Mutating a minibinder against an actinomycete sigma24 factor

The target is an RNA polymerase sigma24 factor from Actinomycetes, possibly a single domain of the full protein. The binder is a helical minibinder of 65 residues.

Target sequence: MRPFEDVVARHGSTVLRVCRAVVGPVDAEDAWSETFLSALRAYPGLPADANVEAWLVTIAHRRALDVGRANSRRAVPTDTVPDRPSGRDDPADRHPDLWAALASLPGKQRQAVAYHHIAGLPFAEIAVLLDNSPDAARRACADGLKKLRSIYRQETLR

Starting binder: MSEKAKEVLIKMLHEVYGKKKGLSLEETKKLFDEGLKEAEKQPNLSDVEKLEVAFRYAKRVIKSL

Co-folded model of the target and the binder:
């Protein structure tokens, strides 16, 4: 079994990208840090032949939902006001970005795309996370990717 | 596990939260060590649980700055 610090070094970037795709840039770091804290506690019990990255994505899935739910229960974000200009609006905020495109997807489509294309999970494992069938997870991923490609094509033509 | 895991957690804490608040890595480590002292007051915590308490303590302090 690899030392936990190696797990963080090997998988930290992928897990952060998954968190960003699922909950957005504001909450991604909190979801990411909570994922690795939960992983630290559970790591001694992980079977030696386990797919460590799939296991981390399973934890990240739960942590991202918890972080997103906690933040959505607050009427005003407590720690984000100075991070976003409220007046003129930053010109970057007016252009479609990857998070804006991902946020436009139904939640299961966004998750299926992130888990399959960022983390490389097979659809059978994604289906367990999304509580659907492998065929449904595949369709959600395909539909989500099709919408992202449409947005991406528009971005490229600008 | 314990010493290298601690170092990784302190680096995570600094990169994710501490830098945004102008803290050095050493200042971040001091906050983490304060959290460890608080964790050591609790009976029956495993080494891993102490690290979790320390991380959450320091994260909470840094975010409040």

The site on the target is helical. It combines nonpolar residues (Phe4, Val8, Trp32, Phe36, Leu37 and Leu40) with an acidic patch (Glu29, Asp30 and Glu34) around Ser33, and also includes Glu5 and Arg41. The binder meets it with helices 1 and 3.

All structures and changes in binding described here are predictions, not measurements. Each candidate is made from the best design so far, called the parent, and is compared with it. Mutations always refer to the binder.

1. The mutation p.Lys59Arg replaces a helix 3 lysine that forms salt bridges with target Asp30 and Glu34. It is expected to improve binding greatly, and the candidate becomes the parent. Arg59 keeps the bridge to target Glu34 and trades Asp30 for a hydrogen bond to Ser33. Elsewhere, binder Ala5 gains contact with target Leu40, while binder Lys4 eases away from target Glu5. The broad guanidinium group probably spans the neighbouring hydroxyl and carboxylate better than an amine can.

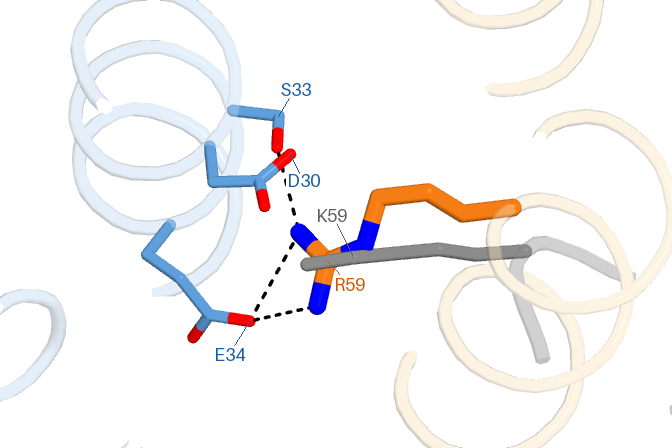
The p.Lys59Arg site, with the old side chain in gray, the new one in orange, and target Asp30, Ser33 and Glu34 in blue. Throughout, dashed lines are the polar contacts of just the one model drawn; the discussion ignores those that don't recur across predictions.

2. This candidate carries p.Met12Phe + p.Leu51Lys + p.Glu52Arg. Met12 in helix 1 rests against target Val8, Trp32 and Phe36; in helix 3, Leu51 has no lasting contact and Glu52 pairs with target Arg41. The combination sharply weakens predicted binding and is discarded. Phe12 meets target Trp32, Ser33 and Phe36, Lys51 grazes target Leu40, and binder Ala5 and Leu9 lose their packing. Arg52 hydrogen-bonds to the backbone of target Leu37 but lies against target Arg41. Repulsion between these arginines is a plausible cost, though it is not tested separately.

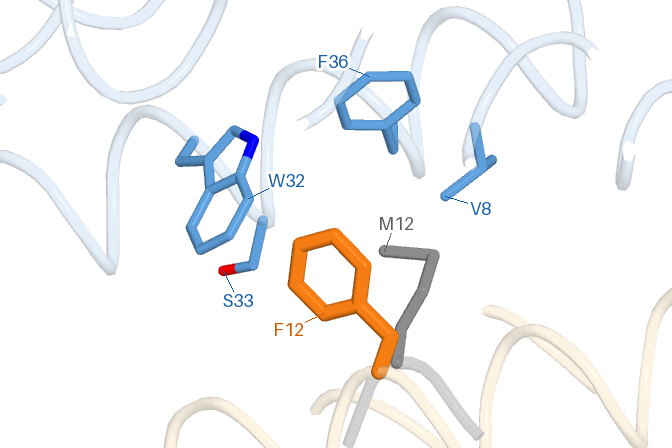
The p.Met12Phe site with target Val8, Trp32, Ser33 and Phe36.

3. In helix 1, p.Lys4Thr shortens a side chain that only brushes target Glu5. What it produces in the model is essentially unaltered binding, so the parent stays. Thr4 makes no persistent contact, suggesting that the lysine contributes little.

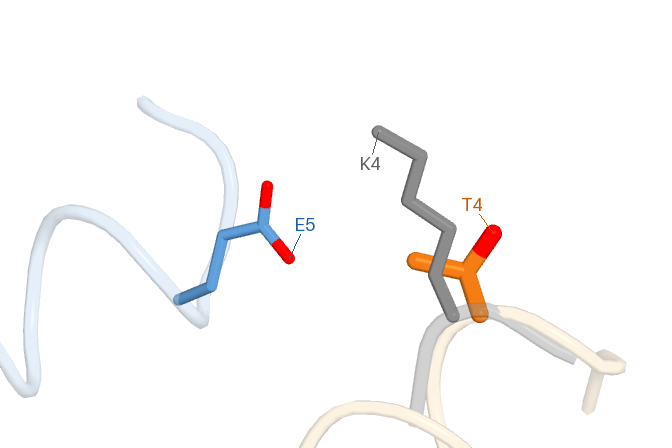
The p.Lys4Thr site with target Glu5.

4. The mutation p.Arg56Phe removes a helix 3 arginine that bridges to target Glu34, leans on target Leu37 and lies near the positive charge of target Arg63. Its predicted consequence is that binding worsens greatly, and the parent is kept. Phe56 lies against target Glu34 and Leu37, while binder Glu52 reaches target Leu37 and binder Arg59 pairs with target Asp30. These gains apparently cannot make up for giving a carboxylate a nonpolar ring in place of its charged partner.

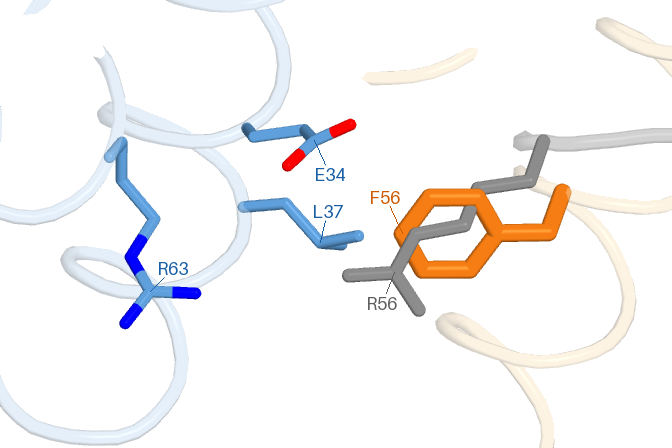
The p.Arg56Phe site with target Glu34, Leu37 and Arg63.

5. In helix 1, p.Tyr17Lys replaces a tyrosine that packs against target Glu29 and Ser33 and hydrogen-bonds to Asp30, Ser33 and the Glu29 backbone. The variant is predicted to bind the target far less well and is dropped. Lys17 forms salt bridges with target Glu29 and Asp30, but the ring packing and the bond to Ser33 are gone. Complementary charge alone seems a poor substitute for a close fit.

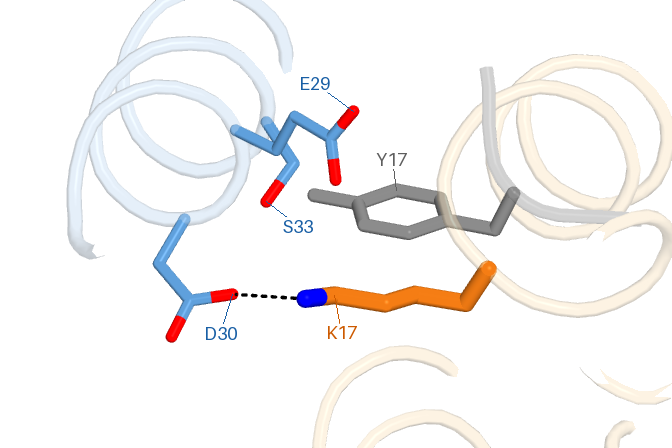
The p.Tyr17Lys site with target Glu29, Asp30 and Ser33.

6. The combination p.Ala58Gly + p.Arg60Lys + p.Val61Ile alters helix 3 residues that have no regular contact with the target. The modelled complex is likely about as tight as that of the parent, which is retained. The new residues also stay off the target, which probably explains the indifference.

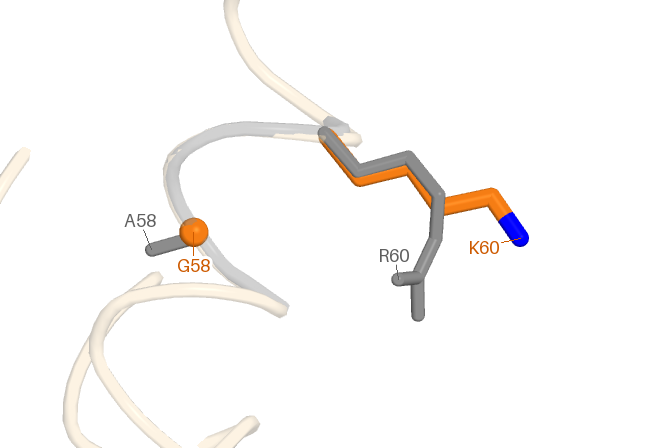
The p.Ala58Gly and p.Arg60Lys sites, with the old binder superimposed on the new pose and no target residue near enough to draw.

7. With p.Tyr17His, a smaller ring replaces the tyrosine that engages target Glu29, Asp30 and Ser33. The mutation is expected to weaken binding and is not kept. His17 preserves packing against target Glu29 and a hydrogen bond to Ser33, but loses the bonds to Asp30 and the Glu29 backbone. Binder Lys20 gains packing with target Glu29, and binder Arg59 pairs with target Asp30. Partial imitation of tyrosine may explain why histidine costs less than lysine.

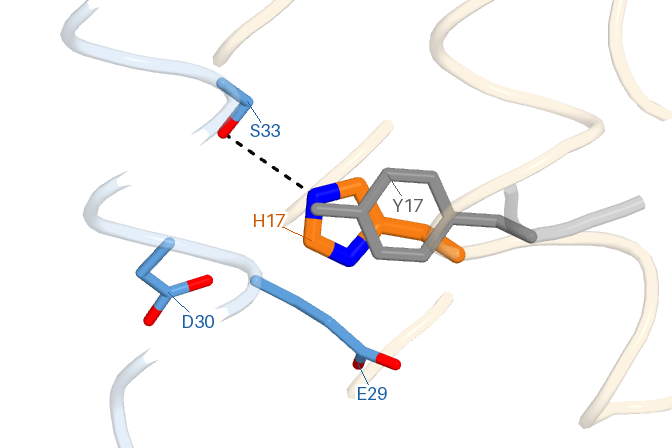
The p.Tyr17His site with target Glu29, Asp30 and Ser33.

8. The mutation p.Glu52Asp takes one methylene from the side chain that pairs with target Arg41. It greatly weakens computed binding, and the parent stands. Asp52 still forms the salt bridge, so the contacts do not explain the loss. Possibly a shorter side chain, with less nonpolar surface, is a poorer neighbour for target Leu37.

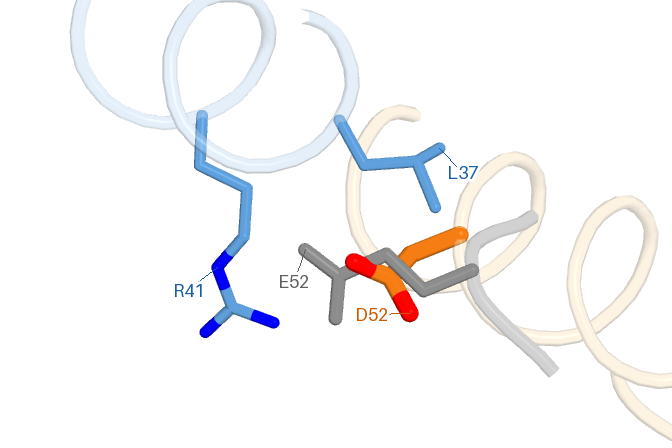
The p.Glu52Asp site with target Leu37 and Arg41.

9. Along helix 3, p.Val48Asn + p.Phe55Trp + p.Arg59Leu changes the valine lying on target Arg41, the phenylalanine covering target Ser33 and Leu37, and the arginine bonded to target Ser33 and Glu34. What the set produces is much weaker predicted binding, so it is rejected. Asn48 contacts target Leu40 and hydrogen-bonds to its backbone, and Trp55 covers the same residues as phenylalanine. Leu59 makes no lasting contact, and binder Leu9 and Arg56 leave target Leu37. Losing the polar bonds at position 59 is a likely contributor, although the effects cannot be separated.

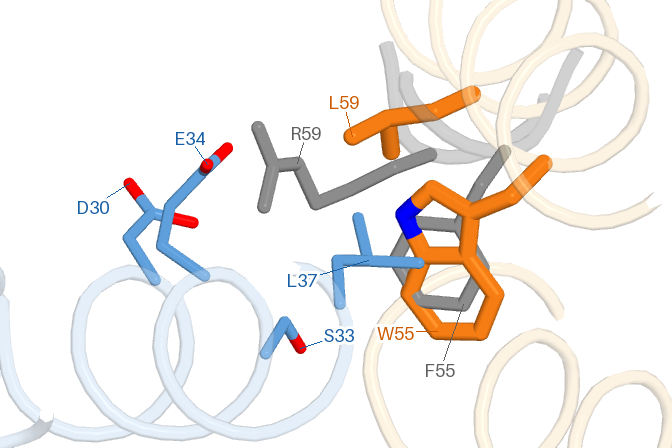
The p.Phe55Trp and p.Arg59Leu sites with target Asp30, Ser33, Glu34 and Leu37.

10. The mutation p.Arg56Glu reverses the charge of the residue that pairs with target Glu34 and touches Leu37. The computed consequence is a steep fall in binding, and the parent remains. No reliable pose emerges, so contacts cannot be assigned to Glu56. Repulsion from target Glu34 is a reasonable inference from the parent's structure.

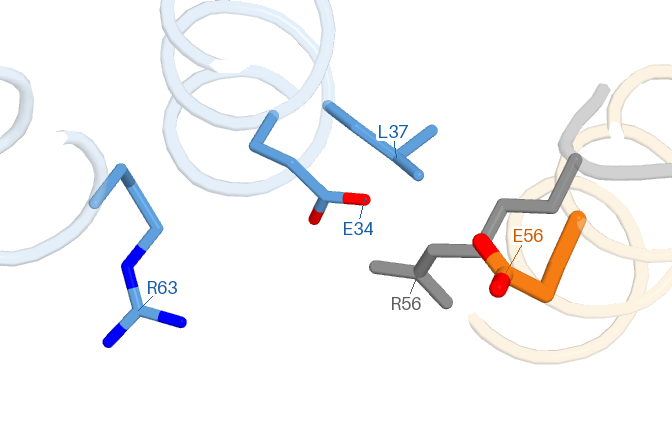
The p.Arg56Glu site with target Glu34, Leu37 and Arg63.

11. This candidate carries p.Val8His + p.Phe55Ala + p.Arg59Gln. Binder Val8, in helix 1, touches target Phe4 and Glu5, while binder Phe55 covers target Ser33 and Leu37 and binder Arg59 bonds to target Ser33 and Glu34. The variant is predicted to bind much more weakly and is set aside. His8 lies against target Glu5 and Val8, Ala55 scarcely reaches target Leu37, and Gln59 offers target Glu34 only a neutral hydrogen bond. Packing also rearranges elsewhere on both helices. The lost ring and the lost charge may each contribute.

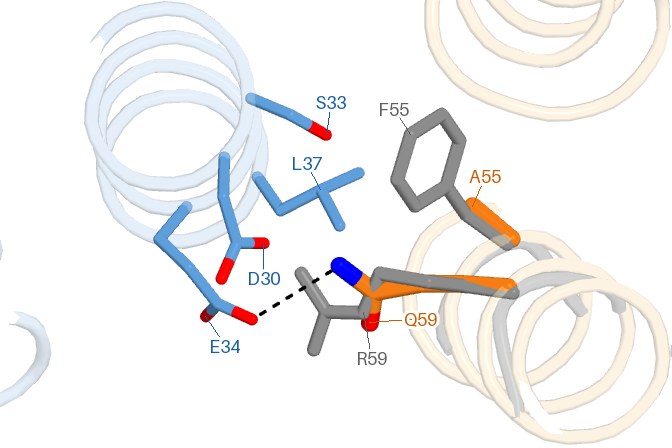
The p.Arg59Gln and p.Phe55Ala sites with target Asp30, Ser33, Glu34 and Leu37, the old binder superimposed on the new pose.

12. In helix 1, p.Leu9Phe enlarges a residue that sits against target Leu37 and Leu40. The modelled complex is likely looser than that of the parent, so leucine stays. Phe9 keeps those contacts and adds target Phe4, which leaves the loss unexplained. The rigid ring may simply fit the available space less comfortably.

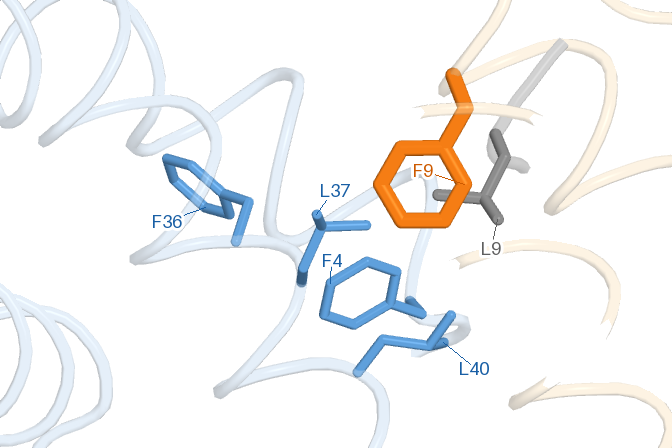
The p.Leu9Phe site with target Phe4, Phe36, Leu37 and Leu40.

13. The combination p.Lys4Glu + p.Leu51Phe + p.Glu52Lys replaces a lysine that grazes target Glu5, a leucine without a regular partner, and the glutamate paired with target Arg41. It is expected to weaken binding greatly and is discarded. Neither Glu4 nor Phe51 holds a contact, and Lys52 lies on target Leu37 with no salt bridge. The binder shifts position, and its Arg56 leaves target Leu37. As in candidate 2, positive charge near target Arg41 is a suspect, but the accompanying mutations prevent a firm conclusion.

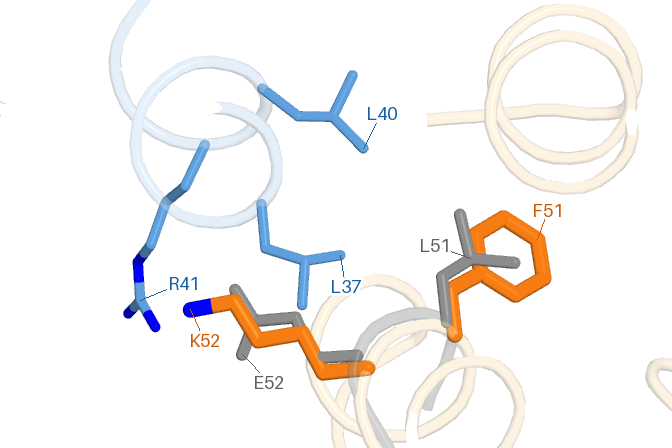
The p.Glu52Lys and p.Leu51Phe sites with target Leu37, Leu40 and Arg41.

14. The mutation p.Arg59Met puts a long, uncharged side chain where arginine bonds to target Ser33 and Glu34. It strongly weakens predicted binding, and arginine is retained. Met59 only skims target Asp30, while binder Ala5 and Met12 lose contact with target Leu40 and Val8, respectively. Length alone appears insufficient: this position probably needs charge and hydrogen-bond donors, consistent with candidates 9 and 11.

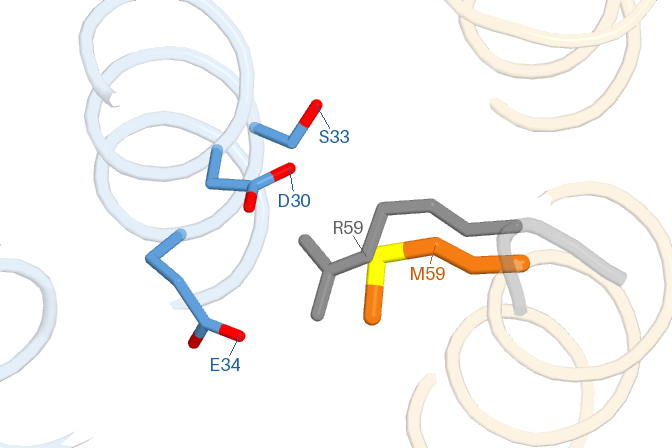
The p.Arg59Met site with target Asp30, Ser33 and Glu34.

15. With p.Tyr17Arg, a guanidinium group replaces the phenol that fits against target Glu29, Asp30 and Ser33. What this produces in the model is far weaker binding, and the parent is unchanged. Arg17 forms a salt bridge with target Asp30 but gives up the other interactions. As with lysine, a flexible cation seems unable to do the work of a packed ring with a well-placed hydroxyl.

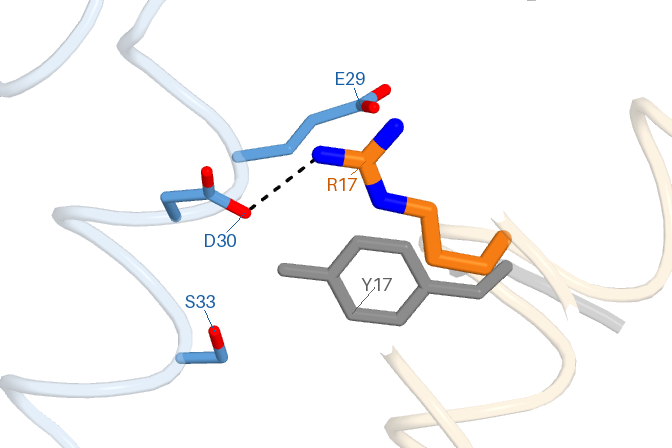
The p.Tyr17Arg site with target Glu29, Asp30 and Ser33.

16. This candidate carries p.Val16Gly + p.Ser46Asp + p.Glu52Ile. Val16 in helix 1 touches target Glu29 and Trp32, Ser46 lies in a loop with no lasting contact, and Glu52 pairs with target Arg41. The predicted consequence is that binding improves, and all three mutations pass into the new parent. Gly16 barely reaches the valine's former partners, Asp46 stays off the target, and Ile52 packs against target Leu37 and Arg41. Binder Lys4 and Leu51 settle onto target Glu5 and Leu40, respectively, while binder Ala5 and Leu9 lose their packing. Nonpolar contact at position 52 may more than replace the salt bridge, which would fit the poor showing of aspartate, but no mutation can be credited alone.

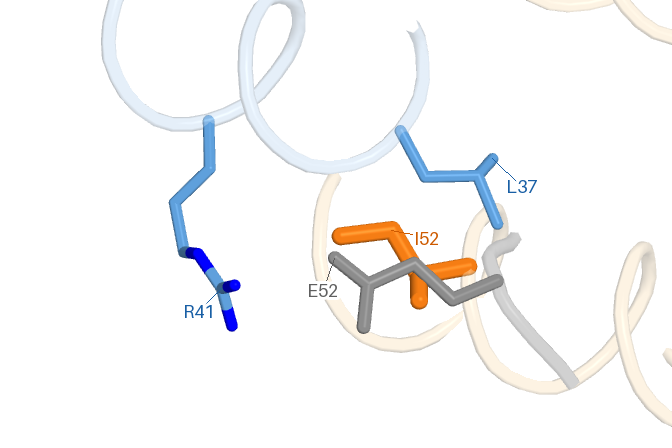
The p.Glu52Ile site with target Leu37 and Arg41.

17. The combination p.Val8Met + p.Tyr17Phe + p.Arg56Met changes the valine against target Phe4, Glu5 and Val8, the tyrosine hydrogen-bonded to target Glu29, Asp30 and Ser33, and the arginine paired with target Glu34. The variant is predicted to bind less well and is dropped. Met8 keeps target Glu5 and Val8 but loses Phe4, Phe17 packs in place without hydrogen bonds, and Met56 merely brushes target Leu37. Binder Val48 and Leu51 lose contact with target Arg41 and Leu40, respectively. The missing hydroxyl and salt bridge are plausible causes, in unknown proportion.

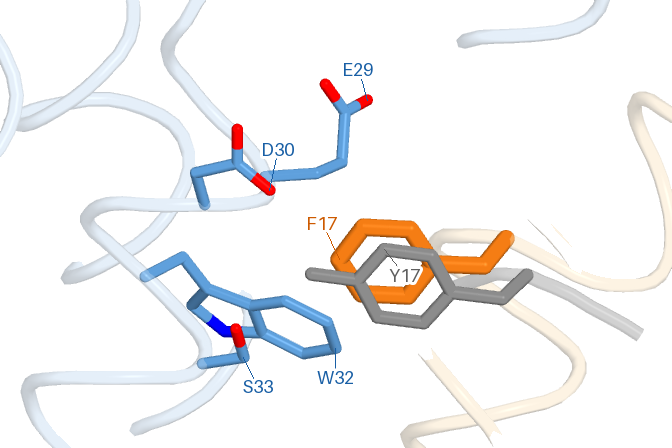
The p.Tyr17Phe site with target Glu29, Asp30, Trp32 and Ser33.

18. The mutation p.Lys4Asn replaces a lysine that, in the current parent, rests against target Glu5. The modelled complex is likely about as tight as before, and the parent is kept. Asn4 makes only glancing contact with target Glu5, suggesting again that this interaction matters little.

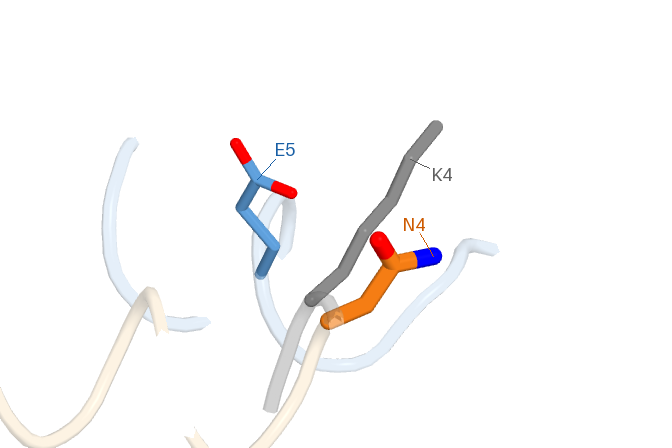
The p.Lys4Asn site with target Glu5.

The best design overall is candidate 16, which differs from the starting binder by p.Val16Gly + p.Ser46Asp + p.Glu52Ile + p.Lys59Arg. It is predicted to bind far better than the starting binder, and its interface is modelled with confidence.

Final binder: MSEKAKEVLIKMLHEGYGKKKGLSLEETKKLFDEGLKEAEKQPNLDDVEKLIVAFRYARRVIKSL

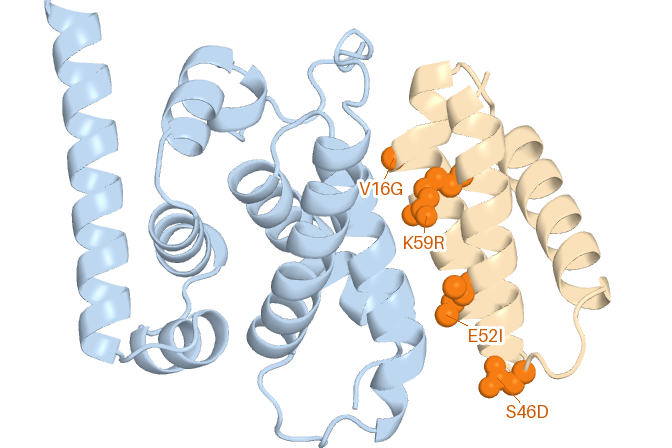
The whole final complex, with the target in pale blue, the binder in pale orange, and side chains that differ from the start as orange spheres.

At the target's acidic patch, the predictions favor specific polar side chains. Binder position 17 does best with tyrosine, whose ring packs against target Glu29 and Ser33 while its hydroxyl forms hydrogen bonds. Positions 56 and 59 do best with arginine, both pairing with target Glu34 and the latter also reaching target Ser33. Binder Lys20 and Lys63 add salt bridges to target Glu29 and Asp30, although neither is tested by mutation.

Over the nonpolar surface, the favored design places binder Val8 and Met12 against the region of target Phe4, Val8, Trp32 and Phe36. Binder Val48, Leu51, Ile52 and Phe55 cover the stretch around target Leu37, Leu40 and Arg41. Support for these hydrophobic choices comes from contacts and combined mutations, so their individual worth is less certain. Binder positions 4, 58, 60 and 61 tolerate the substitutions tried.

The predictions argue against removing the positive charge at binder position 56 or 59, replacing Tyr17 with a cation or a smaller ring, and enlarging Leu9 to phenylalanine. At position 52, beside target Arg41, they disfavor aspartate and, less conclusively, lysine and arginine.